The target was a glyoxalase from Actinomycetota, possibly one domain of a larger protein. Its site lay mainly on strands, with neighbouring helices and loops around the edge.

Target sequence: MENNITETPSMVWPTLIYNDAPAAIKFLKAVGFTAAIVVPNDEDASVIEHCQLRWPEGGGVMLGTAGRDGNEFSQRPTGGGAVYVVTAGPDQAFERAVAAGASVFRQMEGQDYGGRGGTVADAEGNLWSFGDYRGE

Starting binder, a helical minibinder of 90 residues: GKIKMKIEKLKKRDDYLNFLEENLDEMTEEDVLEVAKEGKEFMNDYVENTDLSIPQELTGFSEEELKKKILKSFDKALEEIYEEYLKRHQ

Here is the predicted structure of the unmutated complex.
């Protein structure tokens, strides 16, 4: 088996729409994402045509500004997203998210059978969970 | 010394921008220009070697339009950081 999980292209990309996409990018960077691609509108930099953010341990999300003329992907309602970020540091990511202004949706907690998880809501209502459960 | 060693570890778009923003007070103008030059070189290589098919599909822009927009955005971010450097060191 190749031991290259962090080098494997992501096969699933949540795509989110924000009214204030620059603020969302700033928030997600504070949480621990890195922006790999940022495409602002040429005439109004507060409008983000496309942004790809990567998590250091693998995976990523995409986002753009809501309501862009001629772009049907941007016409979806905002605030309905939920993303689970698997990380070795769920407490730290959760704390960074709260420090960056997210509200606590579900407090970070440990489980009797192991693992930790917690969930925040960002300014537009998208849910961001951080936990060390790898899925199976 | 320590700044120079940190510069050698920069390998991502945001590494360059965040490094500059976090370290401006400790950097000389030569340090800032060196990191900016390395960041520009990194981003030029990045856009030439990155599969832009998904951004093309989601935006409707051509590959060439996307390359230009990505590089312009990065250059603008570097310009804004340099102007901040000048403000802090006047």
């Amino acid at each position: 088996m190749e031991n290259n999980i962090t080098e494997t292209p992501s096969m699933v990309w949540p795509t989110l729409i924000y009214n204030d996409a620059p603020a969302a990018i700033k928030f997600l960077k504070a949480v621990g994402f890195t922006a790999a691609i940022v495409v602002p509108n040429d005439e109004d930099a507060s409008v983000i045509e496309h942004c790809q953010l990567r998590w250091p341990e693998g995976g990523g999300v995409m986002l753009g500004t809501a309501g862009r003329d001629g772009n049907e992907f941007s016409q979806r309602p905002t605030g309905g997203g939920a993303v689970y970020v698997v990380t070795a540091g769920p407490d730290q990511a959760f704390e960074r998210a709260v420090a960056a202004g997210a509200s606590v949706f579900r407090q970070m907690e440990g489980q009797d059978y192991g693992g930790r998880g917690g969930t925040v809501a960002d300014a537009e209502g998208n849910l961001w969970s951080f936990g060390d459960y790898r899925g199976e | 010394g320590k700044i120079k060693m940190k510069i050698e570890k920069l390998k991502k778009r945001d590494d360059y921008l965040n490094f500059l923003e976090e370290n401006l007070d400790e950097m000389t103008e030569e340090d800032v220009l060196e990191v900016a030059k390395e960041g520009k070189e990194f981003m030029n290589d990045y856009v030439e070697n990155t599969d832009l098919s998904i951004p093309q599909e989601l935006t409707g822009f051509s590959e060439e339009e996307l390359k230009k927009k990505i590089l312009k955005s990065f250059d603008k971010a570097l310009e804004e950081i340099y102007e901040e450097y000048l403000k802090r060191h006047q």

All structures and binding outcomes here were computed predictions, not measurements. The starting binder served as the current lead until a mutant outranked it.

## Mutant 1: Y46V+F61K

Binder Y46 rested on target I37, and binder F61 on target E49. Replacing both made the modelled interaction much weaker. V46 lost steady contact, while binder K61 and K69 formed salt bridges with target E49. The charge pairs apparently could not offset the lost aromatic packing.

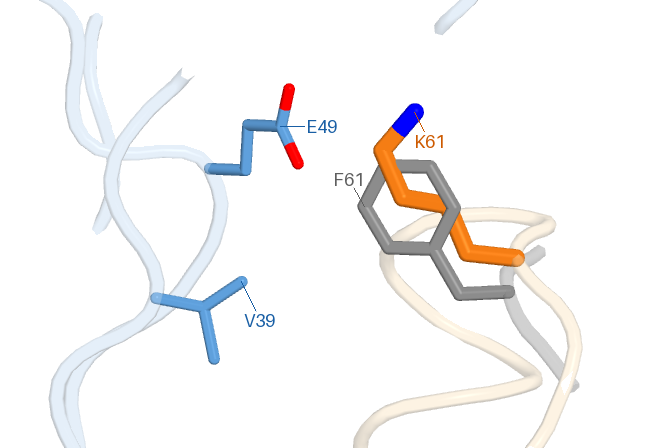
F61K beside target V39 and E49, with the old side chain gray, the new one orange and target residues blue. Only one of the repeated predictions is pictured each time, with dashes for its possible hydrogen bonds; only those that persist from model to model count as bonds in the text.

## Mutant 2: D14Y+L52M+I54L

Binder D14 had a salt bridge to target K29, packed against T34 and A35, and hydrogen-bonded to the A35 backbone. Binder L52 grazed target I37, and binder I54 met target M62. The mutant ranked far lower. In a shifted pose, Y14 lay against target T34, A36 and R54, while M52 and L54 had no lasting contacts. Losing aspartate's polar anchoring may have contributed.

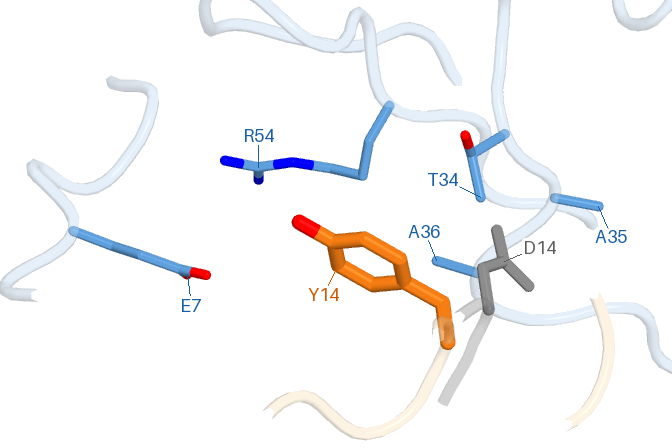
D14Y with target T34, A36 and R54, the old binder overlaid on the new pose.

## Mutant 3: D14R+L58Y+F61I

Besides D14 and F61, this changed binder L58, which touched target F73 and hydrogen-bonded through its backbone to target N71. The combination was predicted to be very harmful, and no reliable pose emerged. Arginine facing target K29 could have turned attraction into repulsion.

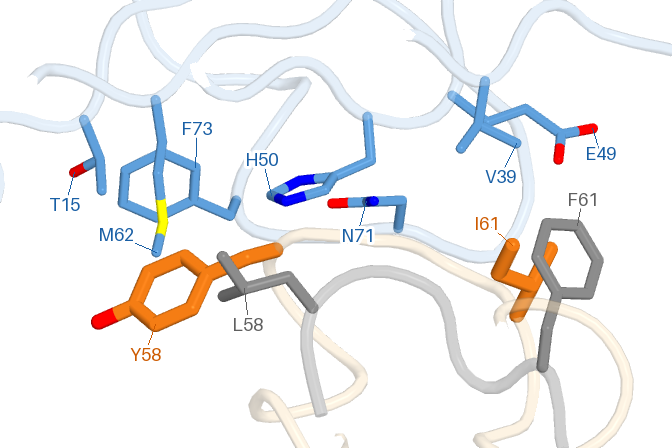
L58Y and F61I near target E49, N71 and F73.

## Mutant 4: Y46K+P55S

Binder Y46 lay on target I37, and binder P55 on target H50. The mutant came out behind in the prediction and docked differently. K46 paired with target D42 and E49 and hydrogen-bonded to the P40 backbone, while S55 bonded to the target V38 backbone. Lysine may have favored that acidic patch over the original site.

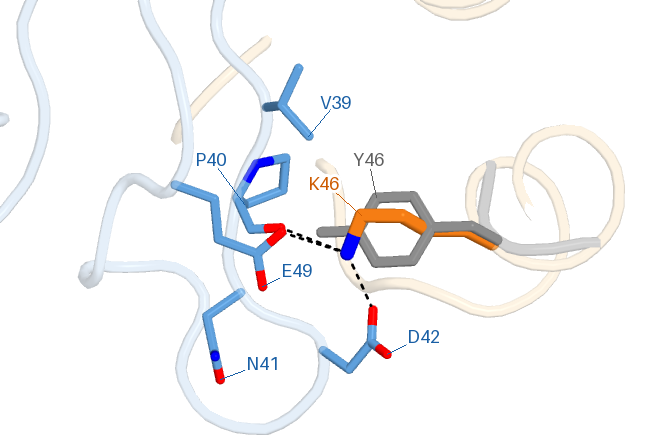
Y46K with target P40, D42 and E49, the old binder overlaid on the new pose.

## Mutant 5: D14A+T59R

Binder D14 held target K29 and A35, and binder T59 sat against target E49 and H50. These replacements were expected to hurt badly. The docking was uncertain, but alanine could not have kept the salt bridge, and arginine may have been too bulky.

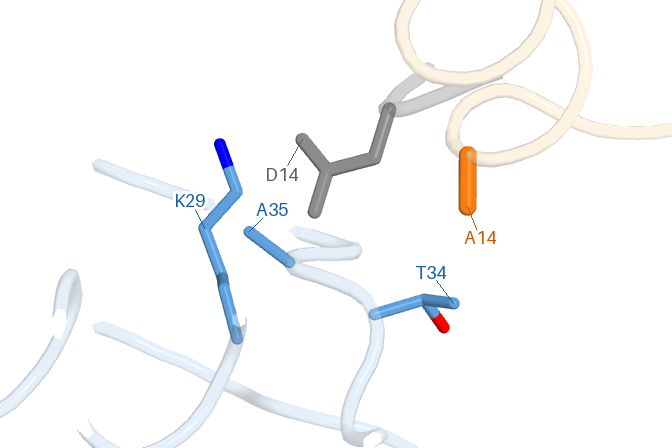
D14A beside target K29, T34 and A35.

## Mutant 6: R13V+N18S+P55R

Binder R13 touched target V38, close to the like-charged K29. Binder N18 had no stable partner, and P55 met target H50. The modelled interaction became far weaker. Without a dependable pose, no single replacement could be blamed.

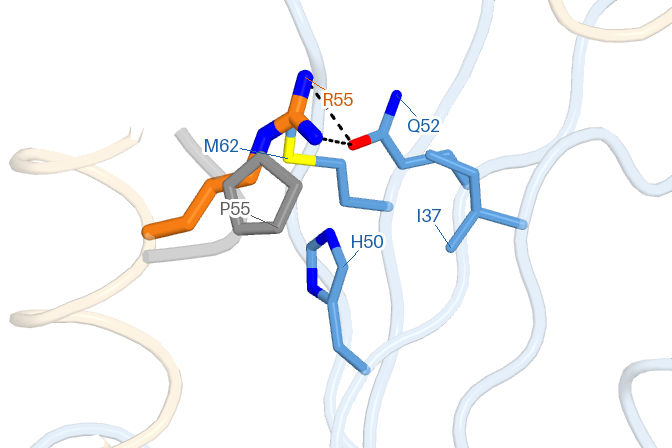
P55R among target I37, H50, Q52 and M62.

## Mutant 7: K12T+Q56P+T59S

Binder K12 brushed target T34, Q56 made no lasting contact, and T59 leaned on target E49 and H50. This mutant fell far behind in the prediction, its placement unresolved. Proline may have disturbed the binder helix carrying L58 and T59.

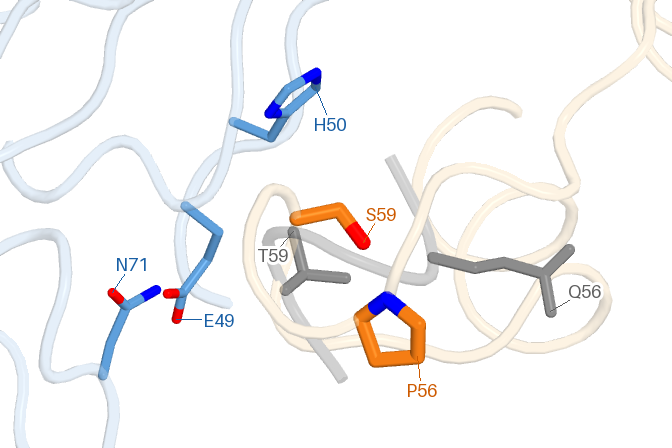
T59S and Q56P near target E49, H50 and N71.

## Mutant 8: R13Y+D14Q

Binder R13 lay on target V38, and D14 engaged target K29, T34 and A35. The pair ranked lower. The binder shifted, leaving Y13 without steady contact and Q14 just reaching target T34. Binder E21 took over the K29 salt bridge and D15 bonded to target T34, apparently an incomplete substitute.

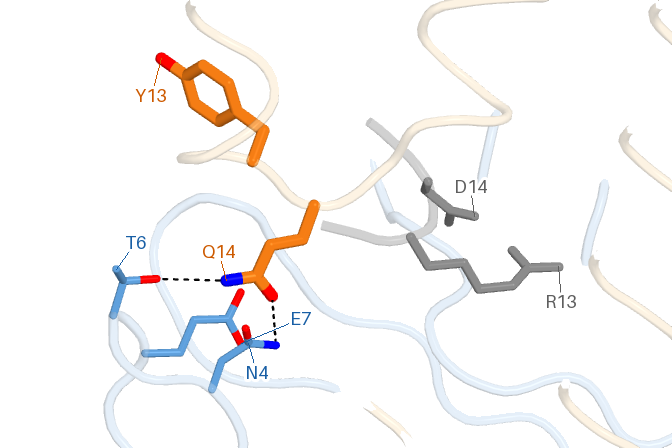
D14Q and R13Y with target N4, T6 and E7, the old binder overlaid on the new pose.

## Mutant 9: Y46H+L52M

Binder Y46 packed against target I37, which L52 only skimmed. Changing them was predicted to do considerable harm. M52 now packed on I37, but H46 did not, and binder I54, P55 and L58 lost contacts with target M62, H50 and N71. The smaller, more polar ring probably supported this region poorly.

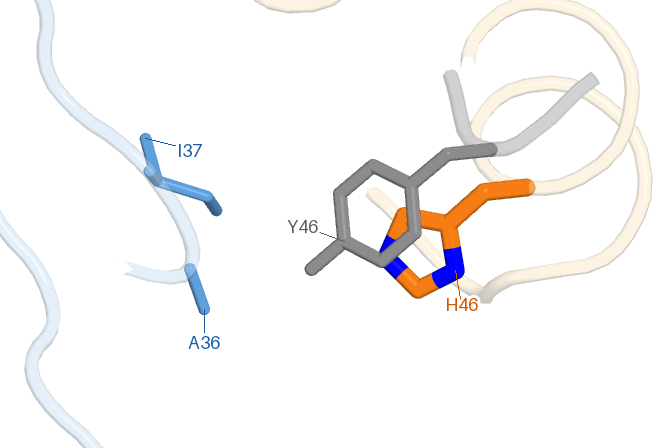
Y46H beside target A36 and I37.

## Mutant 10: Y46L+S73T

Binder Y46 covered target I37, and binder S73 touched target P40. The result ranked much lower and could not be placed reliably. Leucine may have lacked tyrosine's reach, though threonine's added bulk could also have mattered.

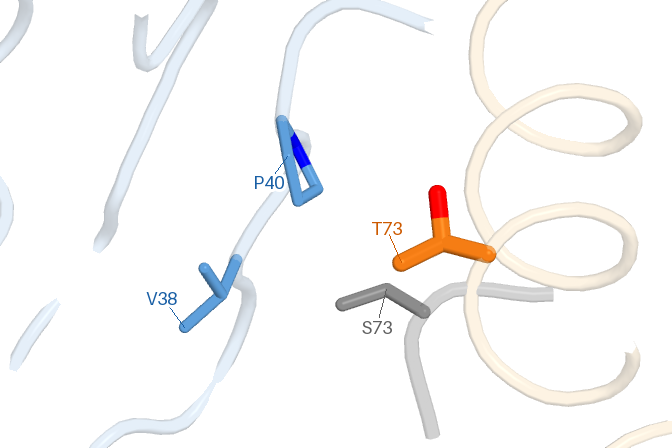
S73T beside target V38 and P40.

## Mutant 11: D14Q+Y46F+S73A

The original binder residues contacted target K29, I37 and P40, respectively, with D14 also holding T34 and A35. The modelled interaction weakened sharply, leaving no trustworthy pose. A charge and two hydroxyls disappeared together, so their individual importance stayed unknown.

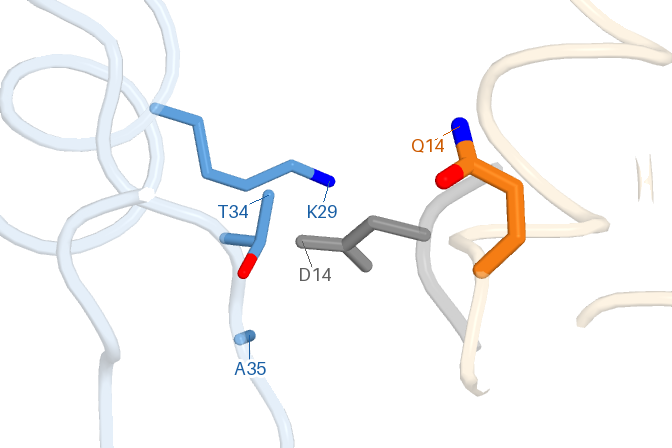
D14Q with target K29, T34 and A35, the mutant overlaid on the earlier pose.

## Mutant 12: L52S+E57R

Binder L52 and E57 only lightly touched target I37 and F73, respectively. Their replacement was expected to hurt greatly. No convincing pose formed, and such marginal contacts did not explain the loss.

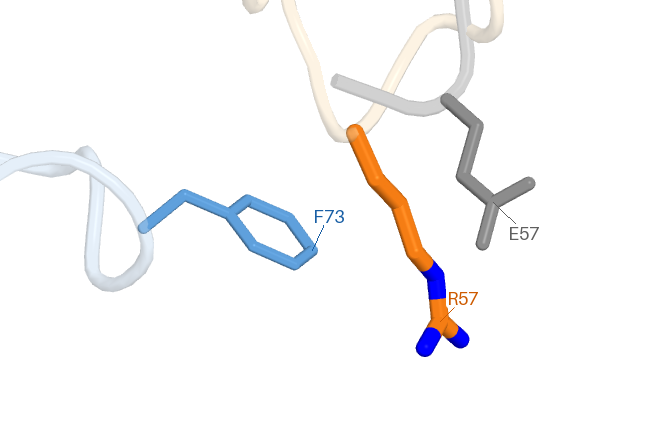
E57R near target F73, the mutant overlaid on the earlier pose.

## Mutant 13: E8T+K12R+P55E

Binder E8 had no steady contact, K12 grazed target T34, and P55 rested on target H50. This mutant came out ahead in the prediction and became the current lead, carrying all three replacements forward.

T8 stayed clear of the target. R12 formed a salt bridge with target E7 and packed against target R54 despite their like charges. E55 lay against target I37 and H50 and hydrogen-bonded to Q52, while binder D14 gained a backbone-to-backbone bond with target A35. The added reach at 12 and polar partner for Q52 plausibly helped.

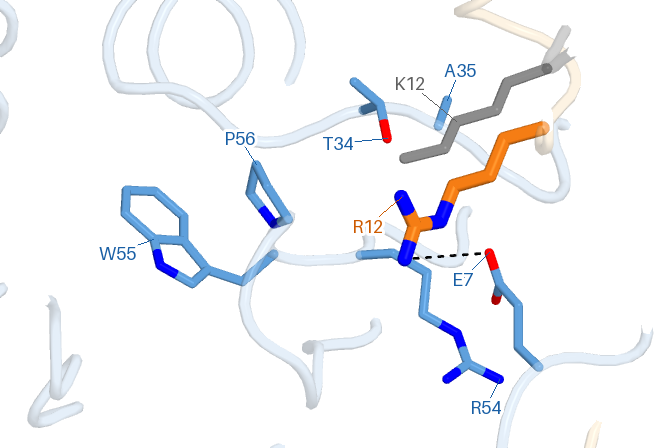
K12R with target E7, T34 and R54.

## Mutant 14: E55H+I70Y

Binder E55 contacted target I37, H50 and Q52, and binder I70 also met target I37. The mutant ranked far below the current lead. Its pose was uncertain, but two new rings may have crowded I37.

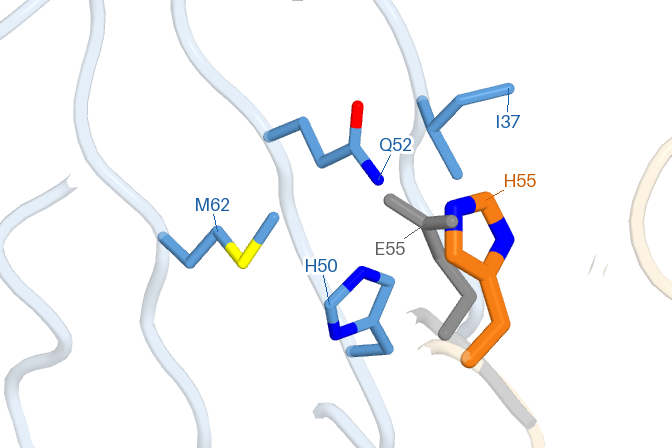
E55H among target I37, H50, Q52 and M62.

## Mutant 15: F42M+I54V+L58S

Binder F42 touched target N4, I54 met target M62, and L58 contacted target F73 and N71. The set was predicted to be strongly harmful. The pose moved, M42 lost contact, and binder R12 lost its salt bridge to target E7. V54 still reached M62, while S58 kept the N71 bond but traded F73 for target H50. Reduced hydrophobic packing was a likely cause.

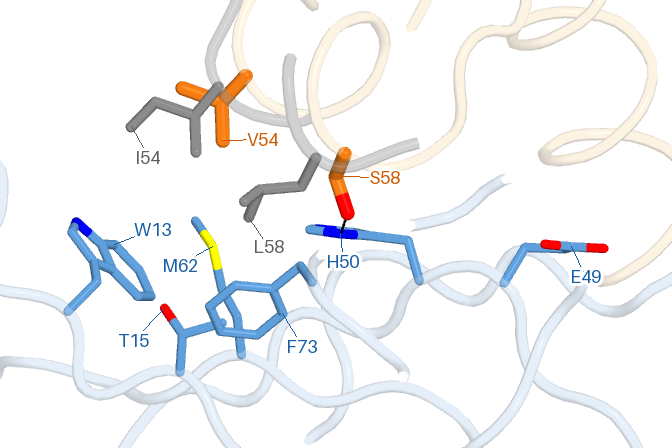
L58S and I54V near target H50, M62 and F73.

## Mutant 16: R12T+F42H+K69R

Binder R12 engaged target E7 and R54, and F42 touched target N4. Binder K69 lay on target V39 and paired with target D42. Together the replacements were predicted to be harmless, ranking about level, and the current lead stayed.

T12 only brushed target T34 and A35, H42 lost contact, and R69 preserved lysine's interactions. Binder Y46 gained a hydrogen bond to target R54, and K72 a salt bridge to target D42, perhaps balancing the losses.

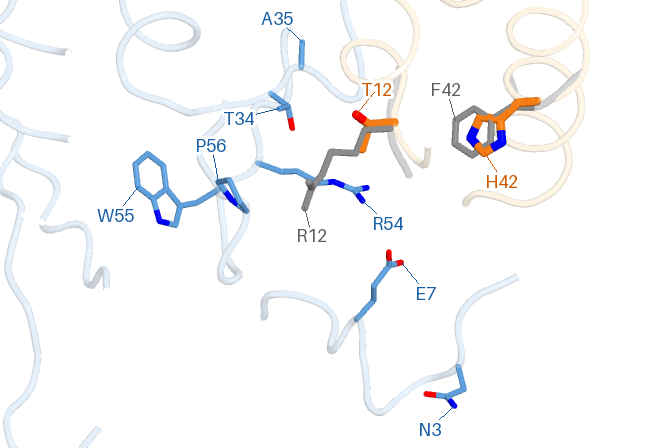
R12T and F42H near target N3, E7, T34 and R54.

## Mutant 17: R12Y+E55N

Binder R12 paired with target E7 and leaned on target R54, while E55 touched target I37, H50 and Q52. The modelled interaction got stronger, and both replacements were kept in the new current lead.

Y12 packed against target T34, A36 and R54, and N55 hydrogen-bonded to both target H50 and Q52. Binder R13 reached target I37 and D15 bonded to target T34, although D14 and S73 gave up some contacts. Tyrosine probably offered broad packing without repelling R54, and asparagine's amide could both donate and accept hydrogen bonds. Neither replacement was tested alone.

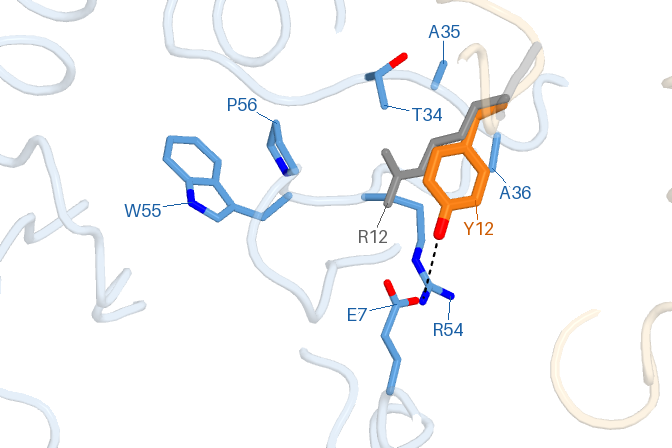
R12Y with target T34, A36 and R54.

## Mutant 18: K11S+R13Y

Binder K11 grazed target E7, and R13 stretched along target A36, I37 and V38. These replacements were expected to hurt and were not kept. S11 had no steady contact, Y13 kept A36 and V38 but missed I37, and binder D15 let go of target T34. Flexible arginine may have followed the strand better than a ring.

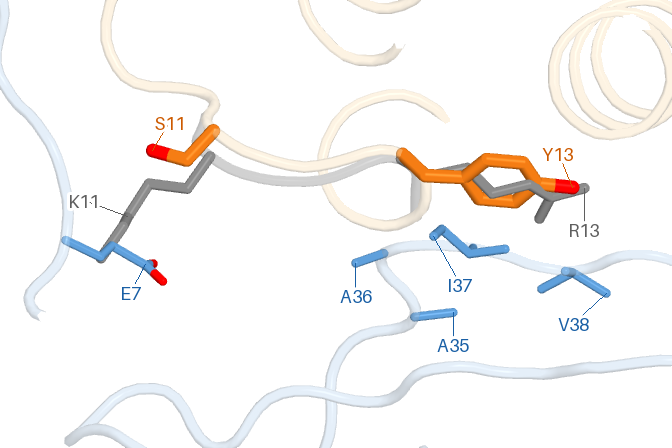
R13Y and K11S near target E7, A36, I37 and V38.

## The final design and what the target favored

Mutant 17, which was E8T+K12Y+P55N relative to the start, was the best overall. It ranked far higher than the starting binder, with a confidently predicted interface.

Final sequence: GKIKMKITKLKYRDDYLNFLEENLDEMTEEDVLEVAKEGKEFMNDYVENTDLSINQELTGFSEEELKKKILKSFDKALEEIYEEYLKRHQ

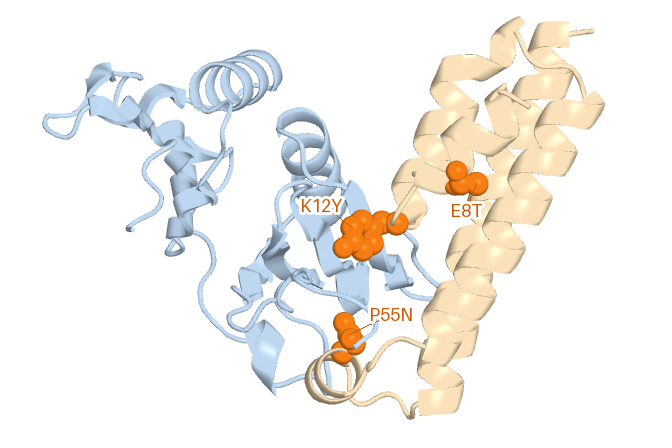
The final complex, with the target pale blue, the binder pale orange and side chains differing from the start as orange spheres.

The predictions favored a binder that covered the target strand from T34 to V39. Binder Y12 supplied an aromatic face for target T34, A36 and R54, and R13 a long side chain along A36 to V38. Acidic D14 paired with target K29, and D15 hydrogen-bonded to T34.

Nearby, they favored hydrophobic packing: binder Y46 and I70 on target I37, I54 on M62, L58 on F73, and F61 against E49. A compact amide at binder 55 suited target H50 and Q52, with T59 alongside H50. Binder K69 and K72 complemented target D42, and small S73 bonded to the V38 backbone.

The predictions argued against replacing binder R13, D14, Y46 or T59, adding rings at 55 and 70, or trading hydrophobic packing for salt bridges. Because replacements always came in groups, these preferences remained inferences.